# Side-chain swaps in an antibody Fv against SpoVG

The binder covered a stretch of β-strands and adjoining loops on the septation regulator SpoVG from Eubacteriales, reaching a helix at one edge. This surface mixed exposed aromatic rings with acidic, basic and small polar side chains.

Target sequence: MTITDIKIRKLIDEGKVRAVVSVTFDDSLVCHDIRVIAGEQREFIATPSRRTSDGTFIDIVHPINSAFRTFLEESVLKAYHEELDRRSQQQAPGE

Starting Fv: VH: QVQLVQSGAEVRKPGASVKVSCKASGDTFLYDATSWVRQAPGQGLEWMGSISLYRAILAYAQKFQGRVTITADESTSTAYMELSSLRSEDTAIYYCARQEPNKPGLDSWGKGTLVTVSS VL: DIQMTQSPSTLSASIGDRVTITCRASEGINKGLAWYQQKPGKAPKLLIYKASTLQSGAPSRFSGSGSGTDFTLTISSLQPDDFATYYCQQYYSDVKTFGGGTKLEIK

Structure prediction before any mutation:
């Protein structure tokens, strides 16, 4: 399974959620609402979840093995930091 | 199976603070929620609060709001509960308990930490 | 915080009896309710979640029912190992609450 596109849909400056991300797999399947979370020691990702009627959160889409979880997380975090860099360069004077 | 190992018994005077630790085994701590539940001698269970790093949730029971602080350190897989302005009625066994991210219920519990508050 | 009222506070029963314990929430919690068993000197143990789903490893003689505000825990045929204190807990909100407990004693 290959990641073929990553889009940073929203950057968030406050709180623990720092970005909302869409990931396209094999040019065929998009997963929306992947979130970049600022943890105390490191950044990580959370996959899409919903709150069920009994109050429990469940992941709608998630990696089922640690190798793929690591690959997805590293790919998303790389794209997130590239977008941060791009935005900081765009804020330079001179339109 | 996640195992939860809690810090040892504590004795404190009224007005002091106490900080209890809860170390989780395995590699799922980031994803799991940790709750703190206390039980005074001869009394029932009392939920104090919970933390989930993965879900970005930190919640406290209203009774403890302002006196309890719950934190978590992913690098050591350890959750902490600190209770300040101790009174004699805070004498209790303090449990940590774990919930996995996609299933309700506290399915692993520490053995408890006795905190005694006496003058 | 959602209040959980549990009854009875103490119940005496004999081996083989059918036992029912009730729990009421101060507001609707759907099926966001768990049941725990606690024996003296030990941490609580999860028995039931989602009001009626039996936890892996829990004996099949335990069952739960209810939705909204009124819930029951039933032991179909009481065994010696079942003498303990039982707690309901709502987890519907981020702020959880336990019921006051029901101590089940041998008659």
């Amino acid at each position: 399974m290959t990641i073929t596109d990553i889009k940073i849909r929203k950057l968030i400056d406050e709180g623990k959620v720092r970005a909302v991300v869409s990931v396209t797999f094999d040019d065929s399947l998009v997963c929306h609402d992947i979130r970049v979370i600022a943890g105390e020691q490191r950044e990580f990702i959370a996959t899409p979840s919903r709150r069920t009627s009994d109050g429990t959160f469940i992941d709608i889409v998630h990696p089922i093995n640690s190798a793929f979880r690591t690959f997805l997380e590293e790919s998303v975090l790389k794209a997130y930091h590239e977008e941060l860099d791009r935005r900081s360069q765009q804020q330079a004077p001179g339109e | 199976q996640v195992q939860l190992v809690q810090s040892g018994a504590e004795v404190r005077k009224p007005g002091a603070s106490v900080k209890v630790s809860c170390k989780a085994s395995g590699d799922t701590f980031l994803y799991d929620a940790t709750s703190w539940v206390r039980q005074a001698p001869g009394q029932g269970l009392e939920w104090m609060g919970s933390i989930s790093l993965y879900r970005a949730i930190l919640a406290y029971a209203q009774k403890f709001q302002g006196r309890v602080t719950i934190t978590a350190d992913e690098s050591t897989s350890t959750a902490y509960m600190e209770l300040s302005s101790l009174r004699s009625e805070d004498t209790a066994i303090y449990y940590c308990a774990r919930q996995e991210p996609n299933k309700p219920g506290l399915d692993s519990w520490g053995k408890g930490t006795l905190v005694t508050v006496s003058s | 915080d959602i209040q959980m009222t549990q009854s009875p506070s103490t119940l005496s029963a004999s081996i083989g009896d059918r036992v029912t314990i009730t729990c009421r929430a101060s507001e609707g919690i759907n099926k966001g309710l768990a049941w725990y068993q606690q024996k003296p000197g030990k941490a609580p143990k999860l028995l039931i979640y989602k009001a009626s789903t039996l936890q892996s490893g829990a004996p099949s003689r335990f069952s739960g029912s209810g939705s909204g505000t009124d819930f029951t825990l039933t032991i179909s045929s009481l065994q010696p190992d079942d003498f303990a204190t039982y707690y309901c807990q709502q987890y519907y909100s981020d702020v959880k609450t336990f019921g006051g407990g029901t101590k089940l004693e041998i008659k």

Numbering ran sequentially along each chain, not by an antibody scheme. All structures and binding outcomes were computed, not measured. Each design was made from the best so far, called the template, and compared with it.

## 1. Heavy-chain R55N/N102I

R55, in CDR-H2, lay against target F57 and formed a salt bridge with target D59. N102, in CDR-H3, hydrogen-bonded to the side chain and backbone of D59. R55N/N102I left the predicted hold on the target far looser than the template's. The complex could not be modelled reliably. Stripping two polar partners from one aspartate was a plausible cause, though neither swap was isolated.

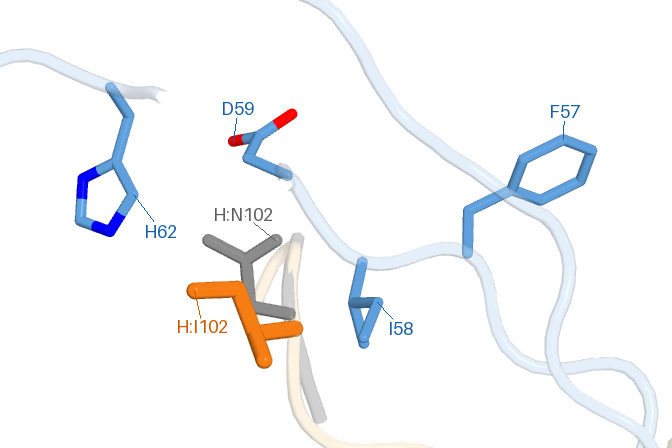
Heavy-chain N102I laid onto the earlier pose near target F57, I58, D59 and H62, with the old side chain gray, the new one orange and target residues blue. The close-ups each come from a single predicted structure, whose polar contacts are dashed; the description keeps to bonds found in a majority of the models.

## 2. Heavy-chain Y54F / light-chain D94Y

Y54, in CDR-H2, touched target A46 and hydrogen-bonded to target T47 and D59. D94, in CDR-L3, paired with target R51. The binder bearing both swaps was predicted to engage far less tightly than the template. No dependable pose emerged. Losing the hydroxyl, the negative charge or both may have been responsible.

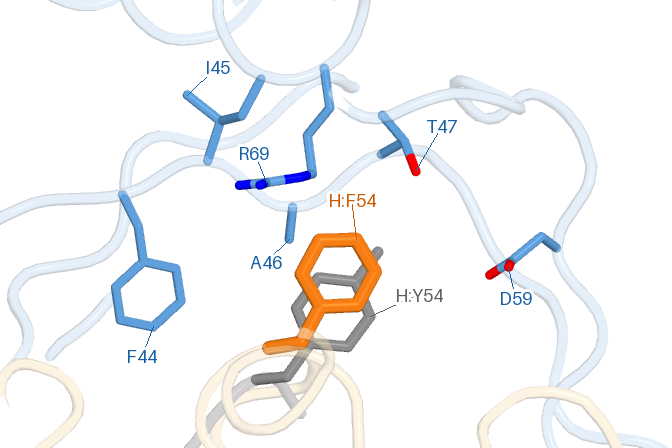
Heavy-chain Y54F near target F44, A46, T47 and D59.

## 3. Heavy-chain L53I

L53, in CDR-H2, only grazed target I37 and F44. The predicted change in binding for L53I was an increase, and this design became the template. Isoleucine settled against F44, although light-chain Y91 lost its packing with target D54. Branching closer to the backbone probably placed the same hydrophobic bulk better against the ring.

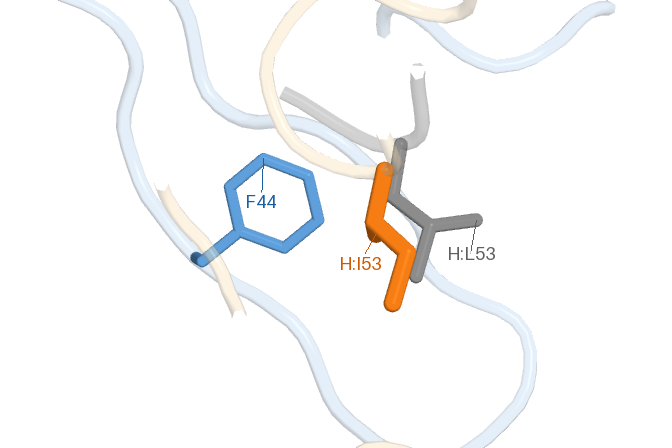
Heavy-chain L53I beside target F44.

## 4. Heavy-chain L30Q

L30, in CDR-H1, also rested on target F44. The binder bearing L30Q underperformed the template by a wide predicted margin. Glutamine hardly reached F44. In the heavy-chain framework, D73 lost its hydrogen bond to target Q41, and E74 traded its salt bridge with target R42 for contacts with target G39 and E40. A polar amide was likely a poor cover for the aromatic ring.

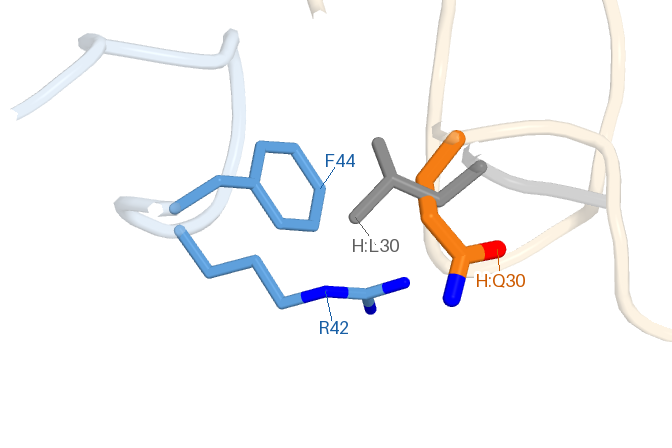
Heavy-chain L30Q near target R42 and F44.

## 5. Light-chain N30S/Y92K

N30, in CDR-L1, touched target S53 and D54 and hydrogen-bonded to the S53 backbone. Y92, in CDR-L3, lay against D54, and its backbone bonded to target R51. N30S/Y92K left the modelled grip looser than the template's. Serine still bonded to S53, though no longer to its backbone, and lysine kept the tyrosine's contacts. Farther off, heavy-chain Y54 let go of target D59 while other contacts shifted. The modest local changes did not clearly explain the decline.

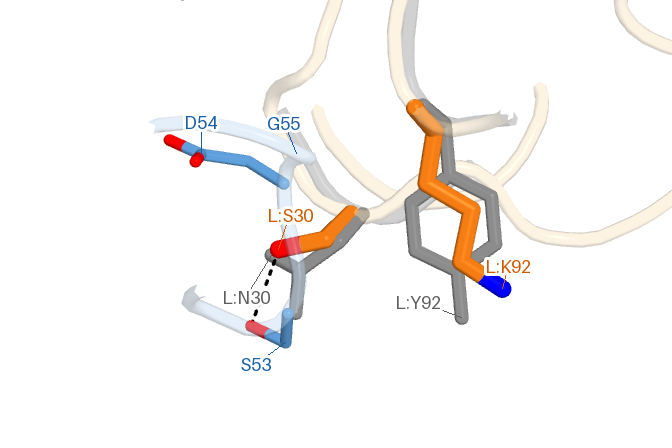
Light-chain Y92K and N30S near target S53, D54 and G55, with the old binder laid onto the new pose.

## 6. Heavy-chain I53F

I53 sat against target F44. The binder bearing I53F was expected to engage far less tightly than the template. Phenylalanine still met F44, but hydrogen bonds from heavy-chain Y54 to the target T47 backbone and from heavy-chain D73 to target Q41 disappeared. The ring may have been too bulky here, displacing its neighbours.

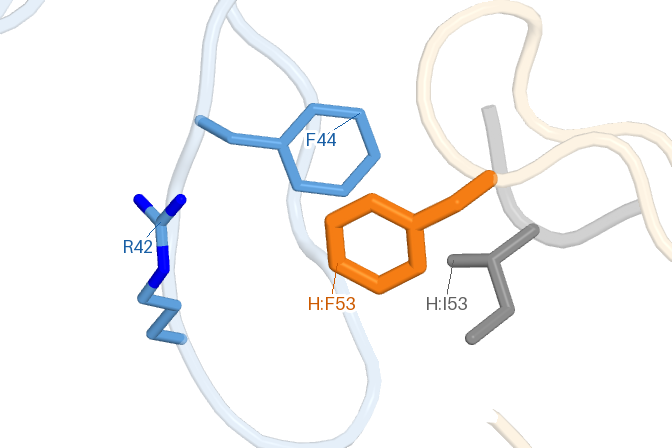
Heavy-chain I53F near target R42 and F44.

## 7. Heavy-chain A56V/P101N

A56, in CDR-H2, had no persistent target contact, and P101, in CDR-H3, merely brushed target F57. Predicted binding rose with A56V/P101N, and both swaps entered the template. Valine reached target K16 and I37, asparagine hydrogen-bonded to target D59, and heavy-chain R55 gained a bond to target S49. Added nonpolar surface and another donor for the aspartate could each have helped.

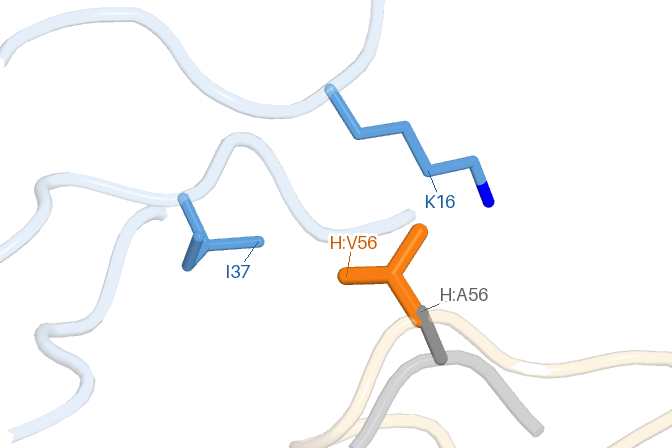
Heavy-chain A56V beside target K16 and I37.

## 8. Heavy-chain K103Q

K103, in CDR-H3, made only glancing contact with target T56. The binder bearing K103Q performed about like the template in the prediction and was not kept. Glutamine was equally distant, suggesting that the charge here mattered little.

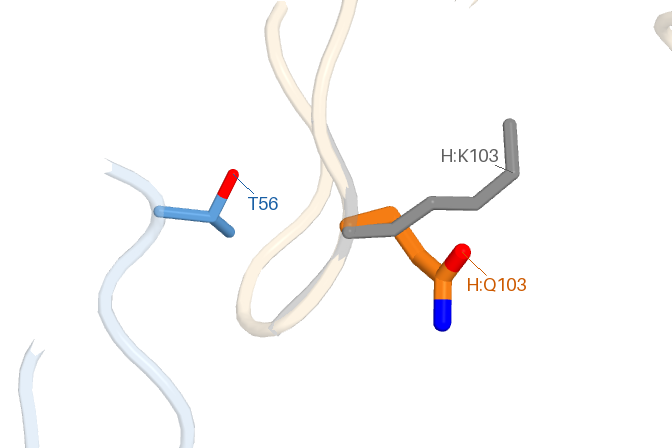
Heavy-chain K103Q near target T56.

## 9. Heavy-chain Y54K

Y54 lay against target F44, A46 and D59, hydrogen-bonding to D59 and to the side chain and backbone of target T47. Y54K left the predicted hold far looser than the template's. Lysine kept A46 and formed a salt bridge with D59, but lost F44 and T47. A flexible charged chain apparently could not replace a ring that both covered the strand and positioned a hydroxyl.

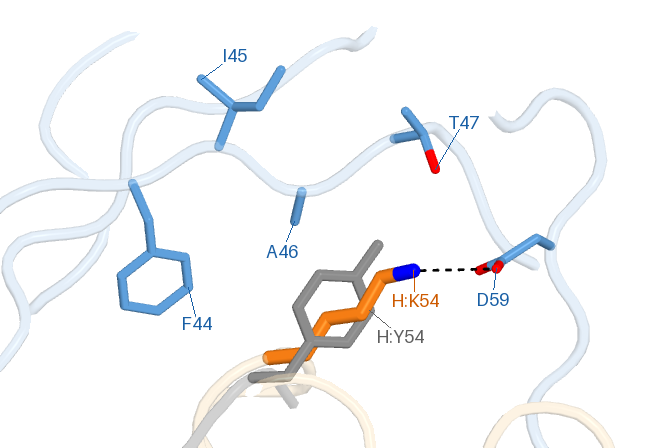
Heavy-chain Y54K near target F44, A46, T47 and D59.

## 10. Heavy-chain N102A

N102 touched target I58 and hydrogen-bonded to the side chain and backbone of target D59. The binder bearing N102A was modelled as engaging less tightly than the template. Alanine retained only I58, and heavy-chain Y54 and N101 also lost their bonds to D59. The amide seemed to organize a wider polar network.

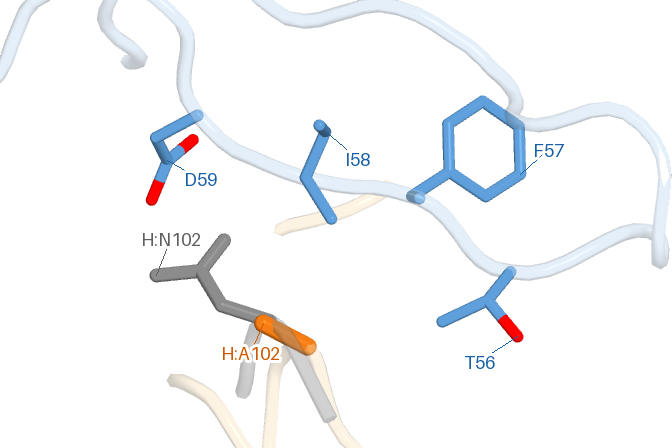
Heavy-chain N102A near target F57, I58 and D59.

## 11. Heavy-chain R55T / light-chain Y91F

R55 spanned target S49, F57 and D59, while Y91, in CDR-L3, touched and hydrogen-bonded to target D54. The computed change in binding was a large decrease, and the binder's placement became uncertain. Threonine lacks arginine's reach and charge, and phenylalanine lacks the hydroxyl, so either loss could have contributed.

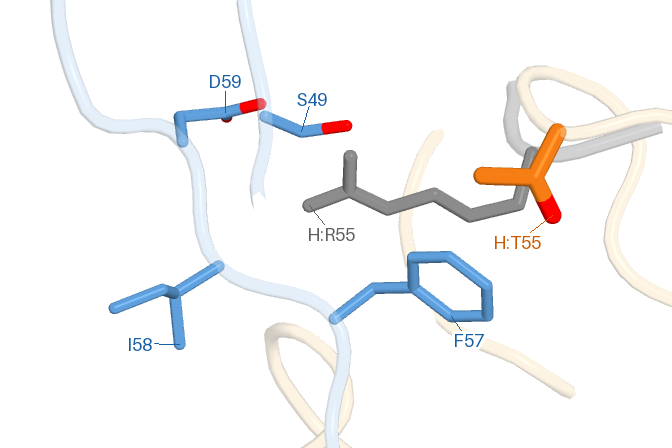
Heavy-chain R55T laid onto the earlier pose near target S49, F57 and D59.

## 12. Heavy-chain N102W / light-chain N30F

N102 held its hydrogen bonds to target D59, and light-chain N30 rested on target S53. The binder bearing both swaps fell far below the template in predicted binding. The new rings touched D59 and S53 respectively, but heavy-chain positions 54, 101 and 102 all stopped hydrogen-bonding to D59. Tryptophan probably disrupted that network, though the phenylalanine's share was unknown.

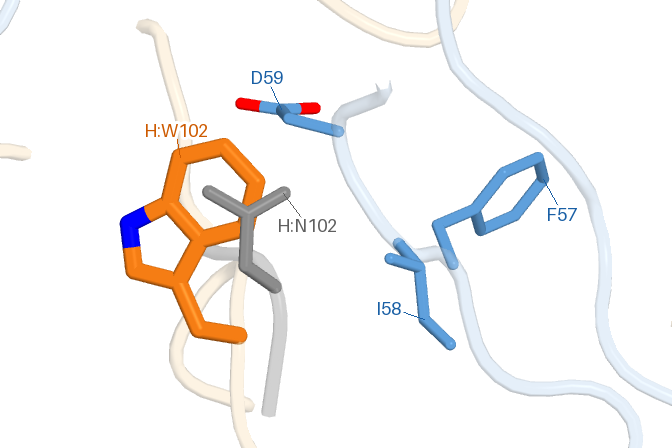
Heavy-chain N102W near target F57, I58 and D59.

## 13. Heavy-chain N102R / light-chain D94E

N102 bonded to target D59, and D94 formed a salt bridge with target R51. These swaps left the expected hold far looser than the template's. Arginine paired with D59, yet heavy-chain Y54 and N101 again lost their bonds to it, and heavy-chain Y31 left target R69. Glutamate scarcely met R51. Geometry seemed to matter beyond complementary charge at one or both sites.

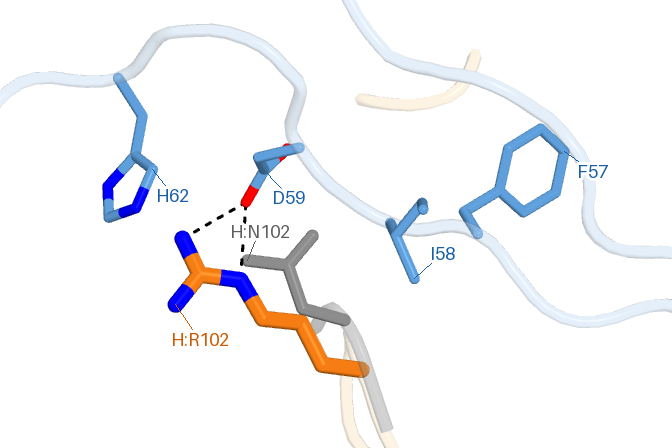
Heavy-chain N102R near target F57, I58, D59 and H62.

## 14. Heavy-chain Y31M

Y31, in CDR-H1, leaned on R69 in the target helix. The binder bearing Y31M was predicted to engage about as tightly as the template, which stayed unchanged. Methionine made the same contact, so an aromatic ring appeared unnecessary.

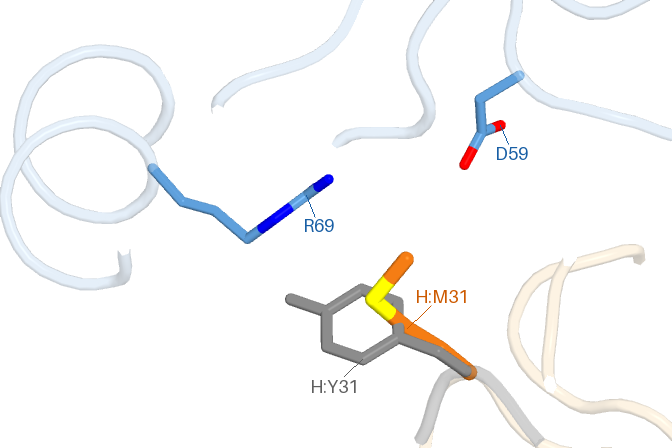
Heavy-chain Y31M near target D59 and R69.

## 15. Heavy-chain R55A/V56Y

R55 contacted target S49, F57 and D59, and V56 sat against target K16 and I37. Predicted binding dropped steeply with R55A/V56Y, and no trustworthy arrangement of the complex was found. Removing the arginine was a likely cause, but crowding by tyrosine could not be excluded.

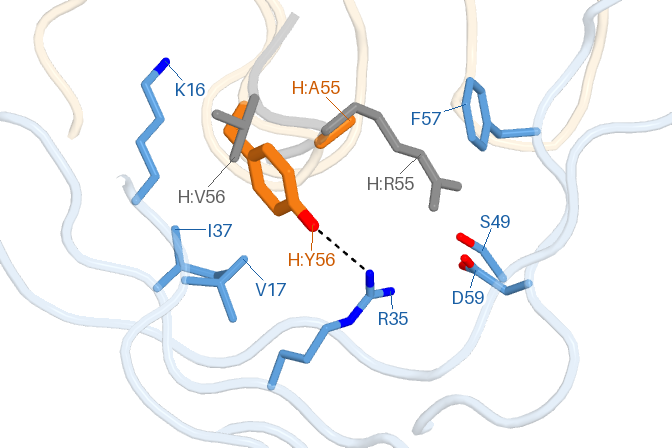
Heavy-chain V56Y and R55A near target K16, I37, S49, F57 and D59.

## 16. Heavy-chain L30F / light-chain Y92K

L30 rested on target F44. Y92 lay against target D54, with its backbone bonded to target R51. The binder bearing both swaps outperformed the template in the prediction and replaced it. Phenylalanine covered target R42 as well as F44, and heavy-chain Y31 gained a hydrogen bond to target R69. Lysine stayed against D54 but lost the R51 bond. Heavy-chain Y54 gave up its bonds to the target T47 and D59 side chains, and heavy-chain V56 left target I37. Since Y92K also appeared in the weaker design 5, the broader ring was the likelier source of the gain, though it was never tested alone.

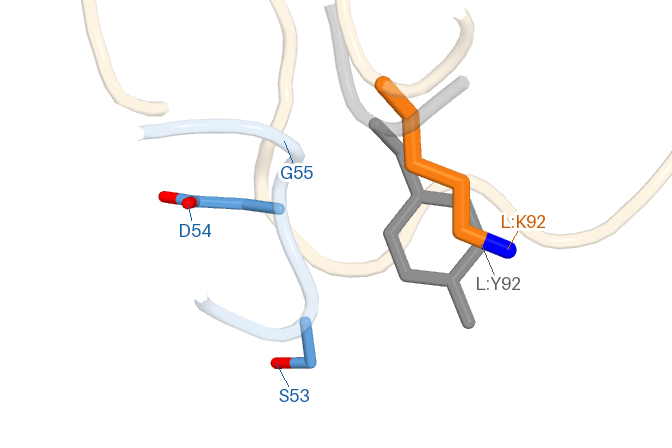
Light-chain Y92K near target S53, D54 and G55.

## What the predictions favored

Design 16 was the best overall, with a confidently modelled interface and far stronger predicted binding than the start. It carried heavy-chain L30F/L53I/A56V/P101N and light-chain Y92K.

Final Fv: VH: QVQLVQSGAEVRKPGASVKVSCKASGDTFFYDATSWVRQAPGQGLEWMGSISIYRVILAYAQKFQGRVTITADESTSTAYMELSSLRSEDTAIYYCARQENNKPGLDSWGKGTLVTVSS VL: DIQMTQSPSTLSASIGDRVTITCRASEGINKGLAWYQQKPGKAPKLLIYKASTLQSGAPSRFSGSGSGTDFTLTISSLQPDDFATYYCQQYKSDVKTFGGGTKLEIK

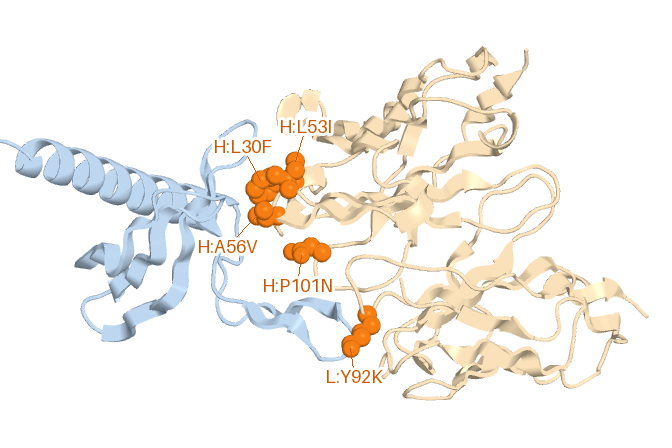
The final complex, with the target pale blue, the binder pale orange and side chains that differ from the start as orange spheres.

Around target F44, the predictions favored fitted hydrophobic cover: leucine or phenylalanine at heavy-chain 30, isoleucine at 53 and tyrosine at 54, which also bonded to the target T47 backbone. Valine at heavy-chain 56 extended the contact to target K16.

At target D59, they favored heavy-chain N102 as a compact hydrogen-bonding partner and R55 as the counter-charge, also lying across target F57. Every design replacing either fared worse, although only N102 was changed alone. Heavy-chain N101 arrived in a favorable pair but was not a steady contact at the end. Light-chain D94 appeared worth keeping opposite target R51, again on evidence from paired swaps, while heavy-chain 31 and 103 each tolerated a substitution.

The predictions argued against a polar amide at heavy-chain 30, an aromatic ring at 53, and trading the fitted side chains at 54 or 102 for long cations merely to gain a salt bridge.